Nanobody mutants against a carrier domain-containing protein

Target, carrier domain-containing protein: MTDQPAQTSPLHLRVAEMAVAASDGSLPLDGVVAGTATFADFGMSSLSFLRLIDSLENEFGIYVDLEEAAGTLTTVDGLLRYMDGQGIDVHAG

Starting nanobody (both chains numbered sequentially): QVQLVETGGGLVQPGGSLRLSCTASGFTFRPNLVTWYRQAPGKQRELVAVIDSLGGDSNYTDSVRGRFTISRDNTKNMVYLQMNSLKPEDTAVYYCNVGTRRSWGQGTQVTVSS

Predicted structure:
Amino acid sequence: MTDQPAQTSPLHLRVAEMAVAASDGSLPLDGVVAGTATFADFGMSSLSFLRLIDSLENEFGIYVDLEEAAGTLTTVDGLLRYMDGQGIDVHAG
Amino acid sequence: QVQLVETGGGLVQPGGSLRLSCTASGFTFRPNLVTWYRQAPGKQRELVAVIDSLGGDSNYTDSVRGRFTISRDNTKNMVYLQMNSLKPEDTAVYYCNVGTRRSWGQGTQVTVSS
């Protein structure tokens, strides 16, 4: 049965992996990929969240405005939507 | 528009202490997160410490835990980084940030050398 496949782009998976790495592996990769809960619901600390933001800025050459994006950067999909608004091609691959 | 000024850096010997200050101008200083970062020559800027404005909860990167303390004084619109037991690897320019990541202050130089 393939009517509920895990649909991830290469960028979606990459960002999920970056989130897990920023938490020193404490976030569940499958849950993060699926977006079944927010990063905070999975137990991500403010320190780990900022490490993720730093990694995204360094890798993709963007700047994240935490006050502007409050409440939207809680899942991989939210991050990709924000990155798309910054001109990153989130649909490639 | 918020402008941030970092002060308190200097040259100290290993084992010494410094207290960095972060002051803001332009409006009431009420960010959700206040952070200290540092950047050593040839390296990317790295997170050092964060303080949550609501509970005063703080967290630190492992390399400084137990040696550095972030704190804030809301009556003075000040954030501090107390740095104890300084090591040569702590040498860097230190920056505070209060939410916008598009602009950074000039930072304050900390040099730990024999």

All structures and outcomes here were predicted by a model, and none was measured.

Mutant 1. The predicted consequence of T35I/N59H/T100R/R101Q was greatly weakened binding. The model could no longer place the nanobody reliably. In the parent sequence, binder Arg101 in CDR3 had formed salt bridges with target Asp54 and Glu57 and lain against Ile53, Val64 and Leu66. Neutral glutamine cannot pair charges, a plausible cause, though the other mutations may have contributed. The starting design remained the parent sequence.

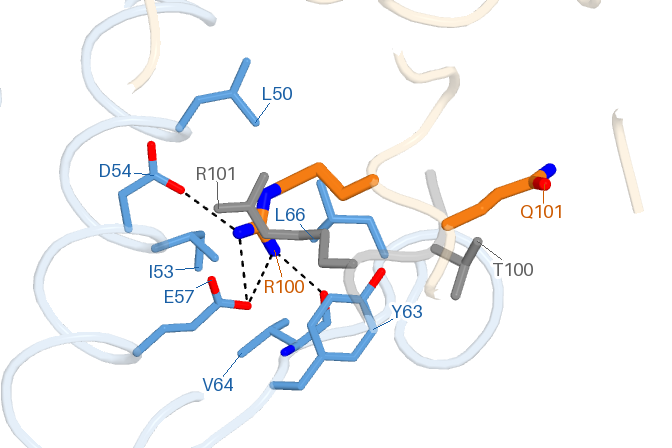
T100R and R101Q near target Asp54, Glu57 and Tyr63, with old side chains gray, new ones orange and target residues blue. Each close-up shows one of several predicted models, with close polar atoms joined by dashes; the text counts only contacts that most of the models share.

Mutant 2. Per the model, T35I/N59K/V98G/R101S probably lowered affinity sharply. No dependable complex emerged, and the mutant was dropped. Binder Thr35 and Val98 had only grazed the target, while Asn59 had rested on target Leu47. Loss of the binder's Arg101 salt bridges was again a likely cause, but positions 35 and 59 had also changed both times.

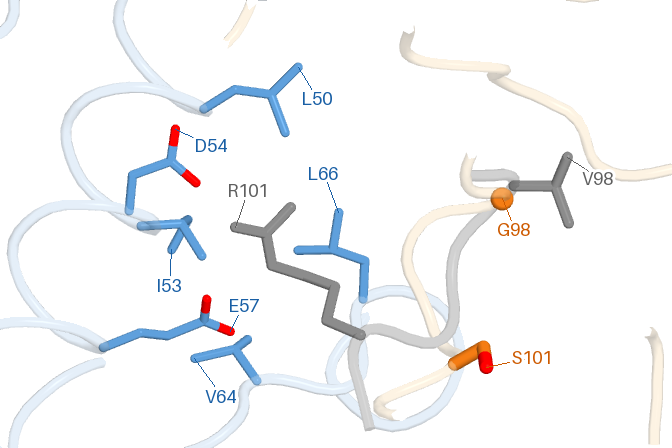
R101S and V98G overlaid on the parent pose, with target Asp54, Glu57 and Leu66.

Mutant 3. With L33F adopted, the target was expected to be held more tightly. Binder Leu33 in CDR1 had sat against target Ser46 and Leu50. Phenylalanine kept both contacts and also reached Phe49, suggesting that its larger ring better covered this nonpolar helix face. L33F was carried into the parent sequence.

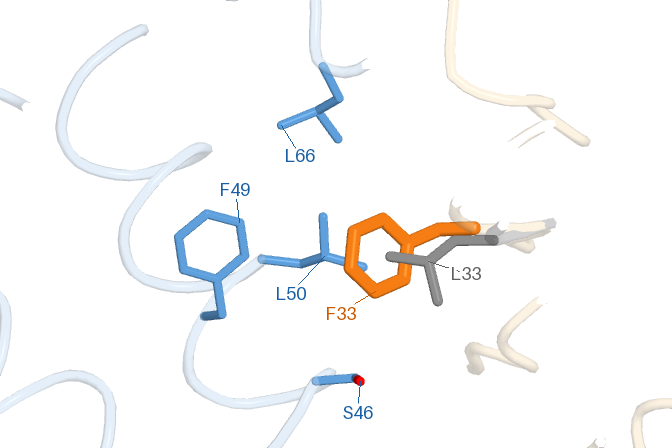
L33F beside target Ser46, Phe49, Leu50 and Leu66.

Mutant 4. The computed consequence of D52N was weakened binding. Binder Asp52 in CDR2 had brushed target Ser46, whereas asparagine found no lasting partner. Farther away, binder Arg101 lost its packing against target Ile53 and Leu66. Removing the charge may have shifted the pose, though the local contacts explained little. The parent sequence stood.

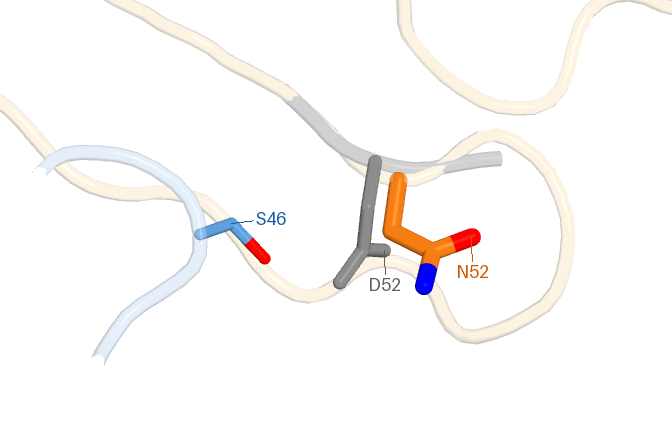
D52N with target Ser46.

Mutant 5. According to the model, G99I probably reduced affinity severely. In the parent sequence, binder Gly99 in CDR3 had skimmed target Asp65, Leu66 and Glu67. With isoleucine there, no credible binding mode remained. A bulky, branched side chain presumably prevented this close approach or distorted the loop, and glycine was retained.

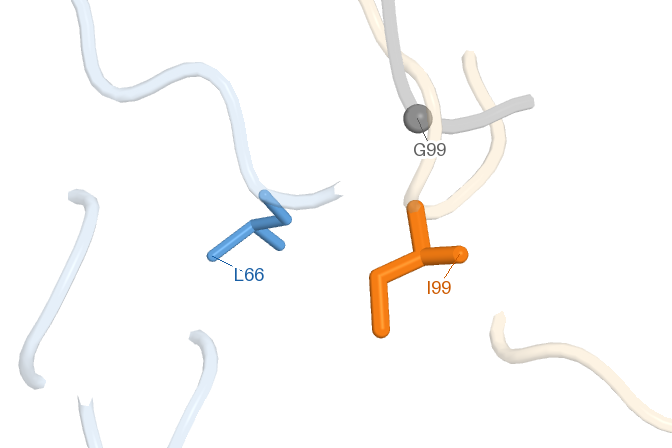
G99I with target Leu66.

Mutant 6. Adopting D52N/G55I/N59S/V98S was predicted to tighten the hold on the target. In the binder's CDR2, Asn52 hydrogen-bonded to target Ser46, Ile55 reached target Ala40, and Ser59 replaced packing on target Leu47 with a bond to its backbone. Binder Ser98 bonded to target Glu67, which valine had hardly touched. Among unchanged binder residues, Asp57 gained bonds to target Ser46 and Leu54 met target Ala70, while Tyr37 left target Asp54 and Arg101 left target Ile53. Small polar side chains seemed to suit these sites, but no single mutation could be credited, and D52N alone had been unfavorable. All four entered the parent sequence.

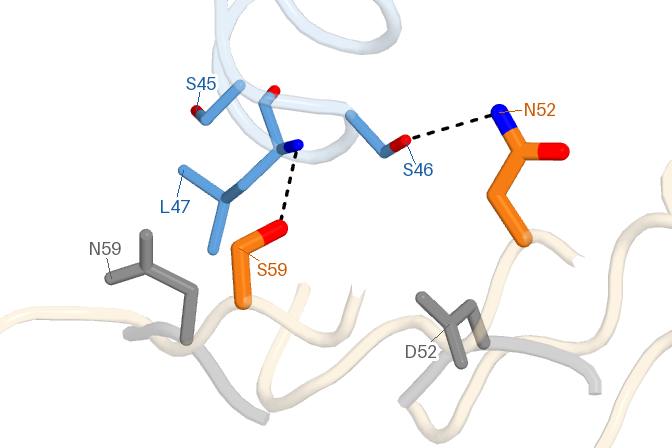
N59S and D52N near target Ser45, Ser46 and Leu47.

Mutant 7. D57N resulted in weaker predicted binding. Binder Asp57 had hydrogen-bonded to both the side chain and backbone of target Ser46, and asparagine kept only the side-chain bond. The binder's CDR1 gained contacts with target Glu67, but Phe33 lost target Leu50, Ile55 lost target Ala40, and Ser98 lost its bond to Glu67. A carboxylate probably suited this site because Ser46 lies at the start of a helix, where exposed backbone amides favor negative charge. Asp57 stayed.

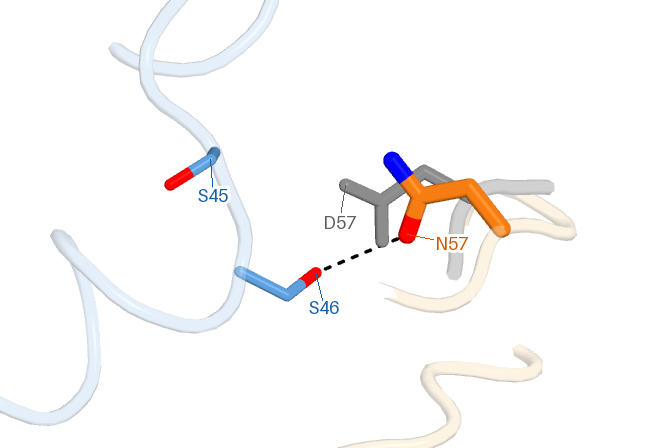
D57N beside target Ser45 and Ser46.

Mutant 8. The model indicated that V50N/L54V/S98R/G99A probably lowered affinity greatly. It gave no trustworthy pose, and the mutant was discarded. Binder Val50 had covered target Ser46, Leu47 and Leu50, a largely nonpolar patch ill suited to asparagine. The other mutations shortened the side chain touching target Ala70 and added bulk where CDR3 bonded to target Leu66 and Glu67. Their effects could not be separated.

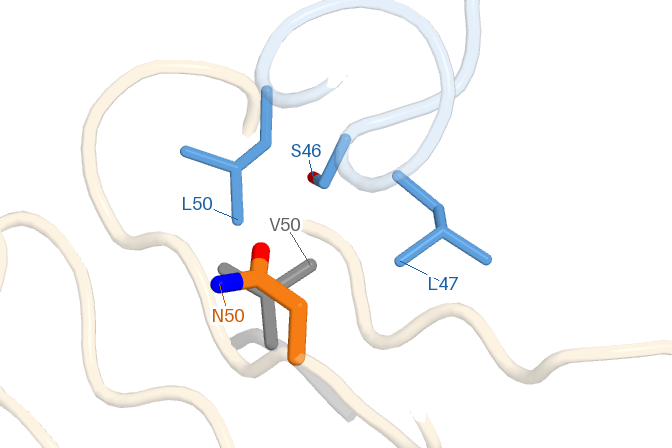
V50N near target Ser46, Leu47 and Leu50.

Mutant 9. With G99S in place, the target was expected to be held more weakly. Binder Gly99 had shared a backbone-to-backbone hydrogen bond with target Leu66. Serine instead lay against Leu66 and Glu67 and bonded to the latter. Although binder Asn32 gained a bond, the neighboring CDR3 residues Ser98, Thr100 and Arg101 each lost an interaction, suggesting that even a small side chain displaced the loop. The mutation was not kept.

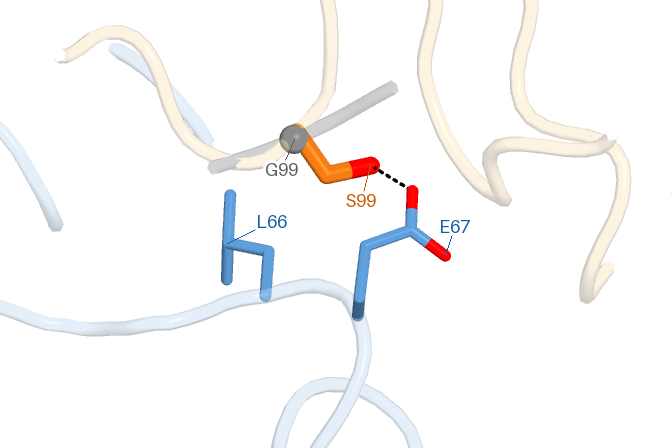
G99S beside target Leu66 and Glu67.

Mutant 10. The modelled consequence of D57L/S98N/T100Y/R101T was much weaker binding. The nanobody had no well-defined position on the target. Leucine could not reproduce binder Asp57's bonds to target Ser46, nor threonine binder Arg101's salt bridges, and the side chains facing target Glu67 both grew. Any of these changes could have contributed. The parent sequence was unchanged.

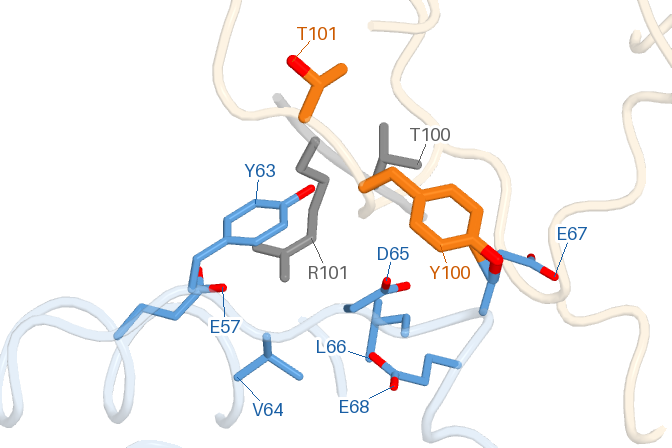
T100Y and R101T near target Glu57 and the stretch from Tyr63 to Glu68.

Mutant 11. Per the model, F33D probably cut affinity drastically. Binder Phe33 had nestled among target Ser46, Phe49, Leu50 and Leu66, and with aspartate the complex could not be placed with confidence. The likely reason was the loss of ring packing together with the cost of burying a charge on a hydrophobic surface. Phe33 was retained.

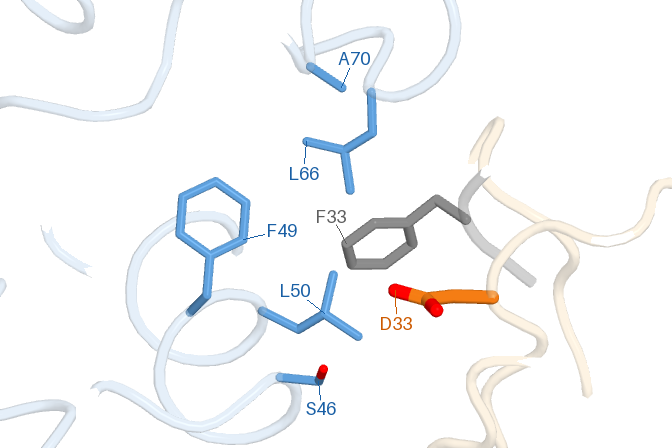
F33D with target Ser46, Phe49, Leu50, Leu66 and Ala70.

Mutant 12. Had G99A been adopted, the predicted hold on the target would have been weaker. Alanine touched target Leu66 but lacked glycine's backbone bond to it. Binder Asn32 and Phe33 gained bonds to target Glu67, while packing on target Phe49, Ala70 and Ala40 was lost from binder Phe33, Leu54 and Ile55, respectively. Together with the serine and isoleucine results, this suggested that any side chain at position 99 disturbed the fit.

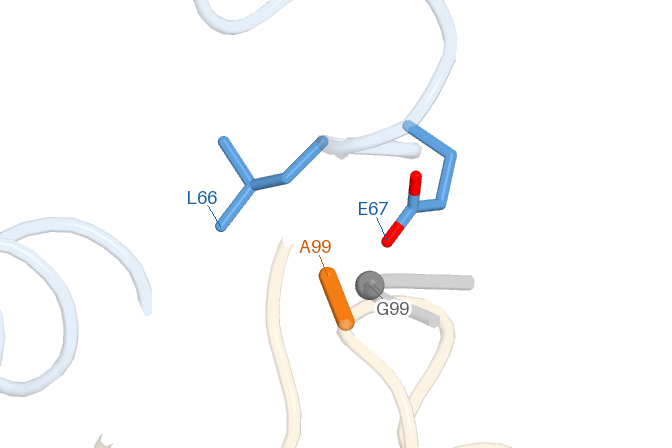
G99A beside target Leu66 and Glu67.

Mutant 13. D57S led to weakened binding in the prediction. Like asparagine, serine bonded to the side chain of target Ser46 but not its backbone. The binder's CDR1 again gained contacts with target Glu67, while Phe33 lost target Leu50, and Ser98 and Thr100 lost bonds to target Glu67 and Tyr63, respectively. Polarity alone apparently could not replace the carboxylate, and Asp57 remained.

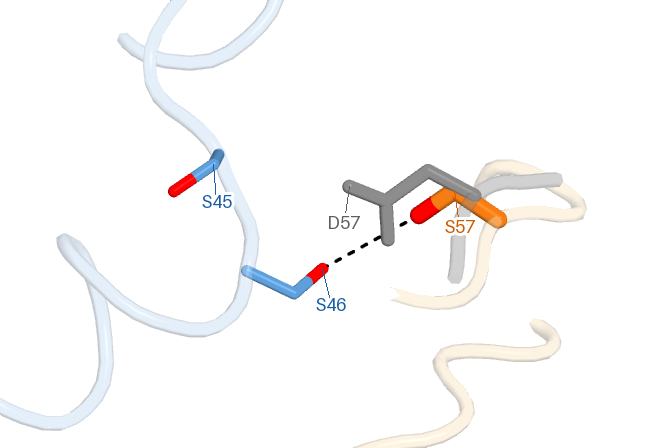
D57S beside target Ser45 and Ser46.

Mutant 14. By the model's estimate, T100V probably lowered affinity. Binder Thr100 had leaned on target Glu67 and bonded through its backbone to target Tyr63. Valine, similar in shape but lacking the hydroxyl, made no persistent contact. Threonine may have better suited the acidic surroundings, with the backbone bond lost indirectly. The parent sequence kept Thr100.

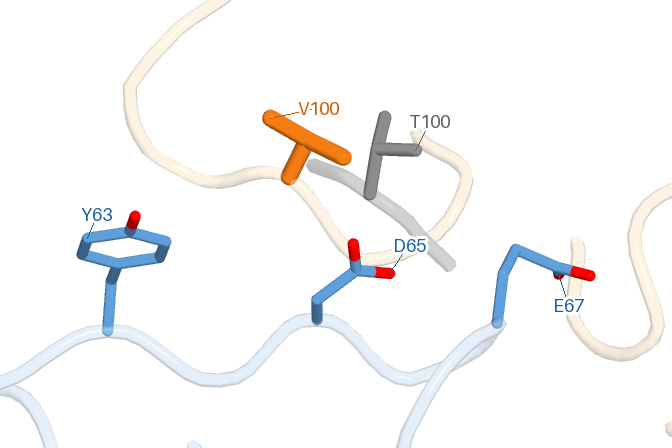
T100V near target Tyr63, Asp65 and Glu67.

Mutant 15. With I55S/D57Y/R101L/R102W, the target was expected to be held far more weakly. No convincing pose was found. The mutations replaced the binder side chains that had touched target Ala40 and Tyr63, bonded to Ser46, and paired with Asp54 and Glu57. Every mutant lacking binder Arg101 had fared this badly, though none changed it alone. This one was also set aside.

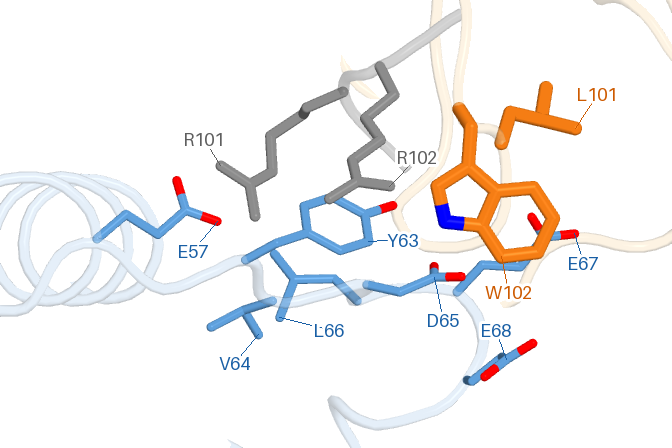
R101L and R102W overlaid on the parent pose, with target Glu57 and Tyr63 through Glu68.

Mutant 16. The predicted consequence of I55L was strengthened binding. Leucine in CDR2 rested on target Ala40, as isoleucine had, so the local contact did not explain the gain. Elsewhere, the backbones of binder Asn32 and Phe33 bonded to target Glu67 as Ser98's bond lapsed, and Phe33 reached target Ala70. The different branching may have let the loops settle better, although similar CDR1 bonds had appeared in unfavorable mutants. I55L was kept.

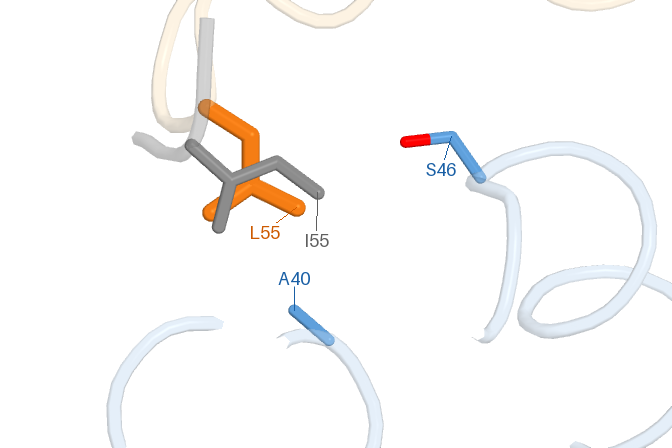
I55L near target Ala40 and Ser46.

The best design was mutant 16, carrying L33F/D52N/G55L/N59S/V98S relative to the start. It had a confidently modelled interface and was predicted to bind far better than the starting nanobody.

Final sequence: QVQLVETGGGLVQPGGSLRLSCTASGFTFRPNFVTWYRQAPGKQRELVAVINSLLGDSSYTDSVRGRFTISRDNTKNMVYLQMNSLKPEDTAVYYCNSGTRRSWGQGTQVTVSS

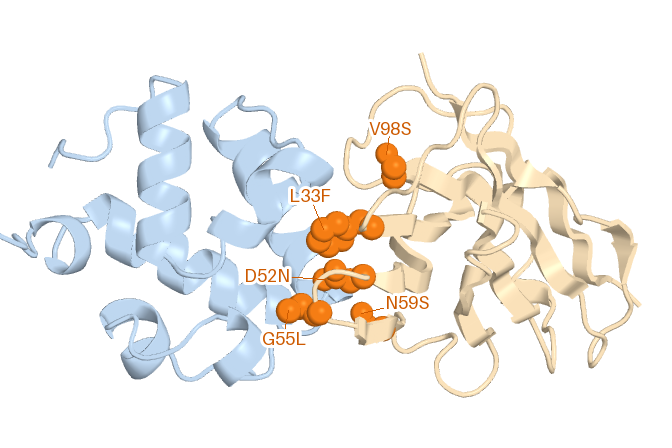
The whole final complex, with the target pale blue, the binder pale orange and side chains that differ from the start as orange spheres.

For this target, the predictions favored a hydrophobic center flanked by polar contacts. Binder Phe33 ended up against target Leu66 and Ala70, binder Leu47 and Val50 covered target Leu47 and Leu50, and leucine was preferred to isoleucine at binder position 55, by target Ala40. At the helix start formed by target Ser46 and Leu47, they favored aspartate at binder position 57, supported by Asn52 and Ser59, which, like Ser98, were accepted only as part of a group.

In CDR3, the predictions favored Gly99 for backbone pairing with target Leu66, Thr100 beside target Asp65 and Glu67, and Arg102 left in place on target Tyr63. A positive charge at binder position 101, facing target Asp54 and Glu57, also appeared important, on the evidence of combined mutations. The binder changes to avoid were an acid at 33, neutral replacements at 57, a side chain at 99 (especially a bulky one), valine at 100 and, probably, loss of Arg101.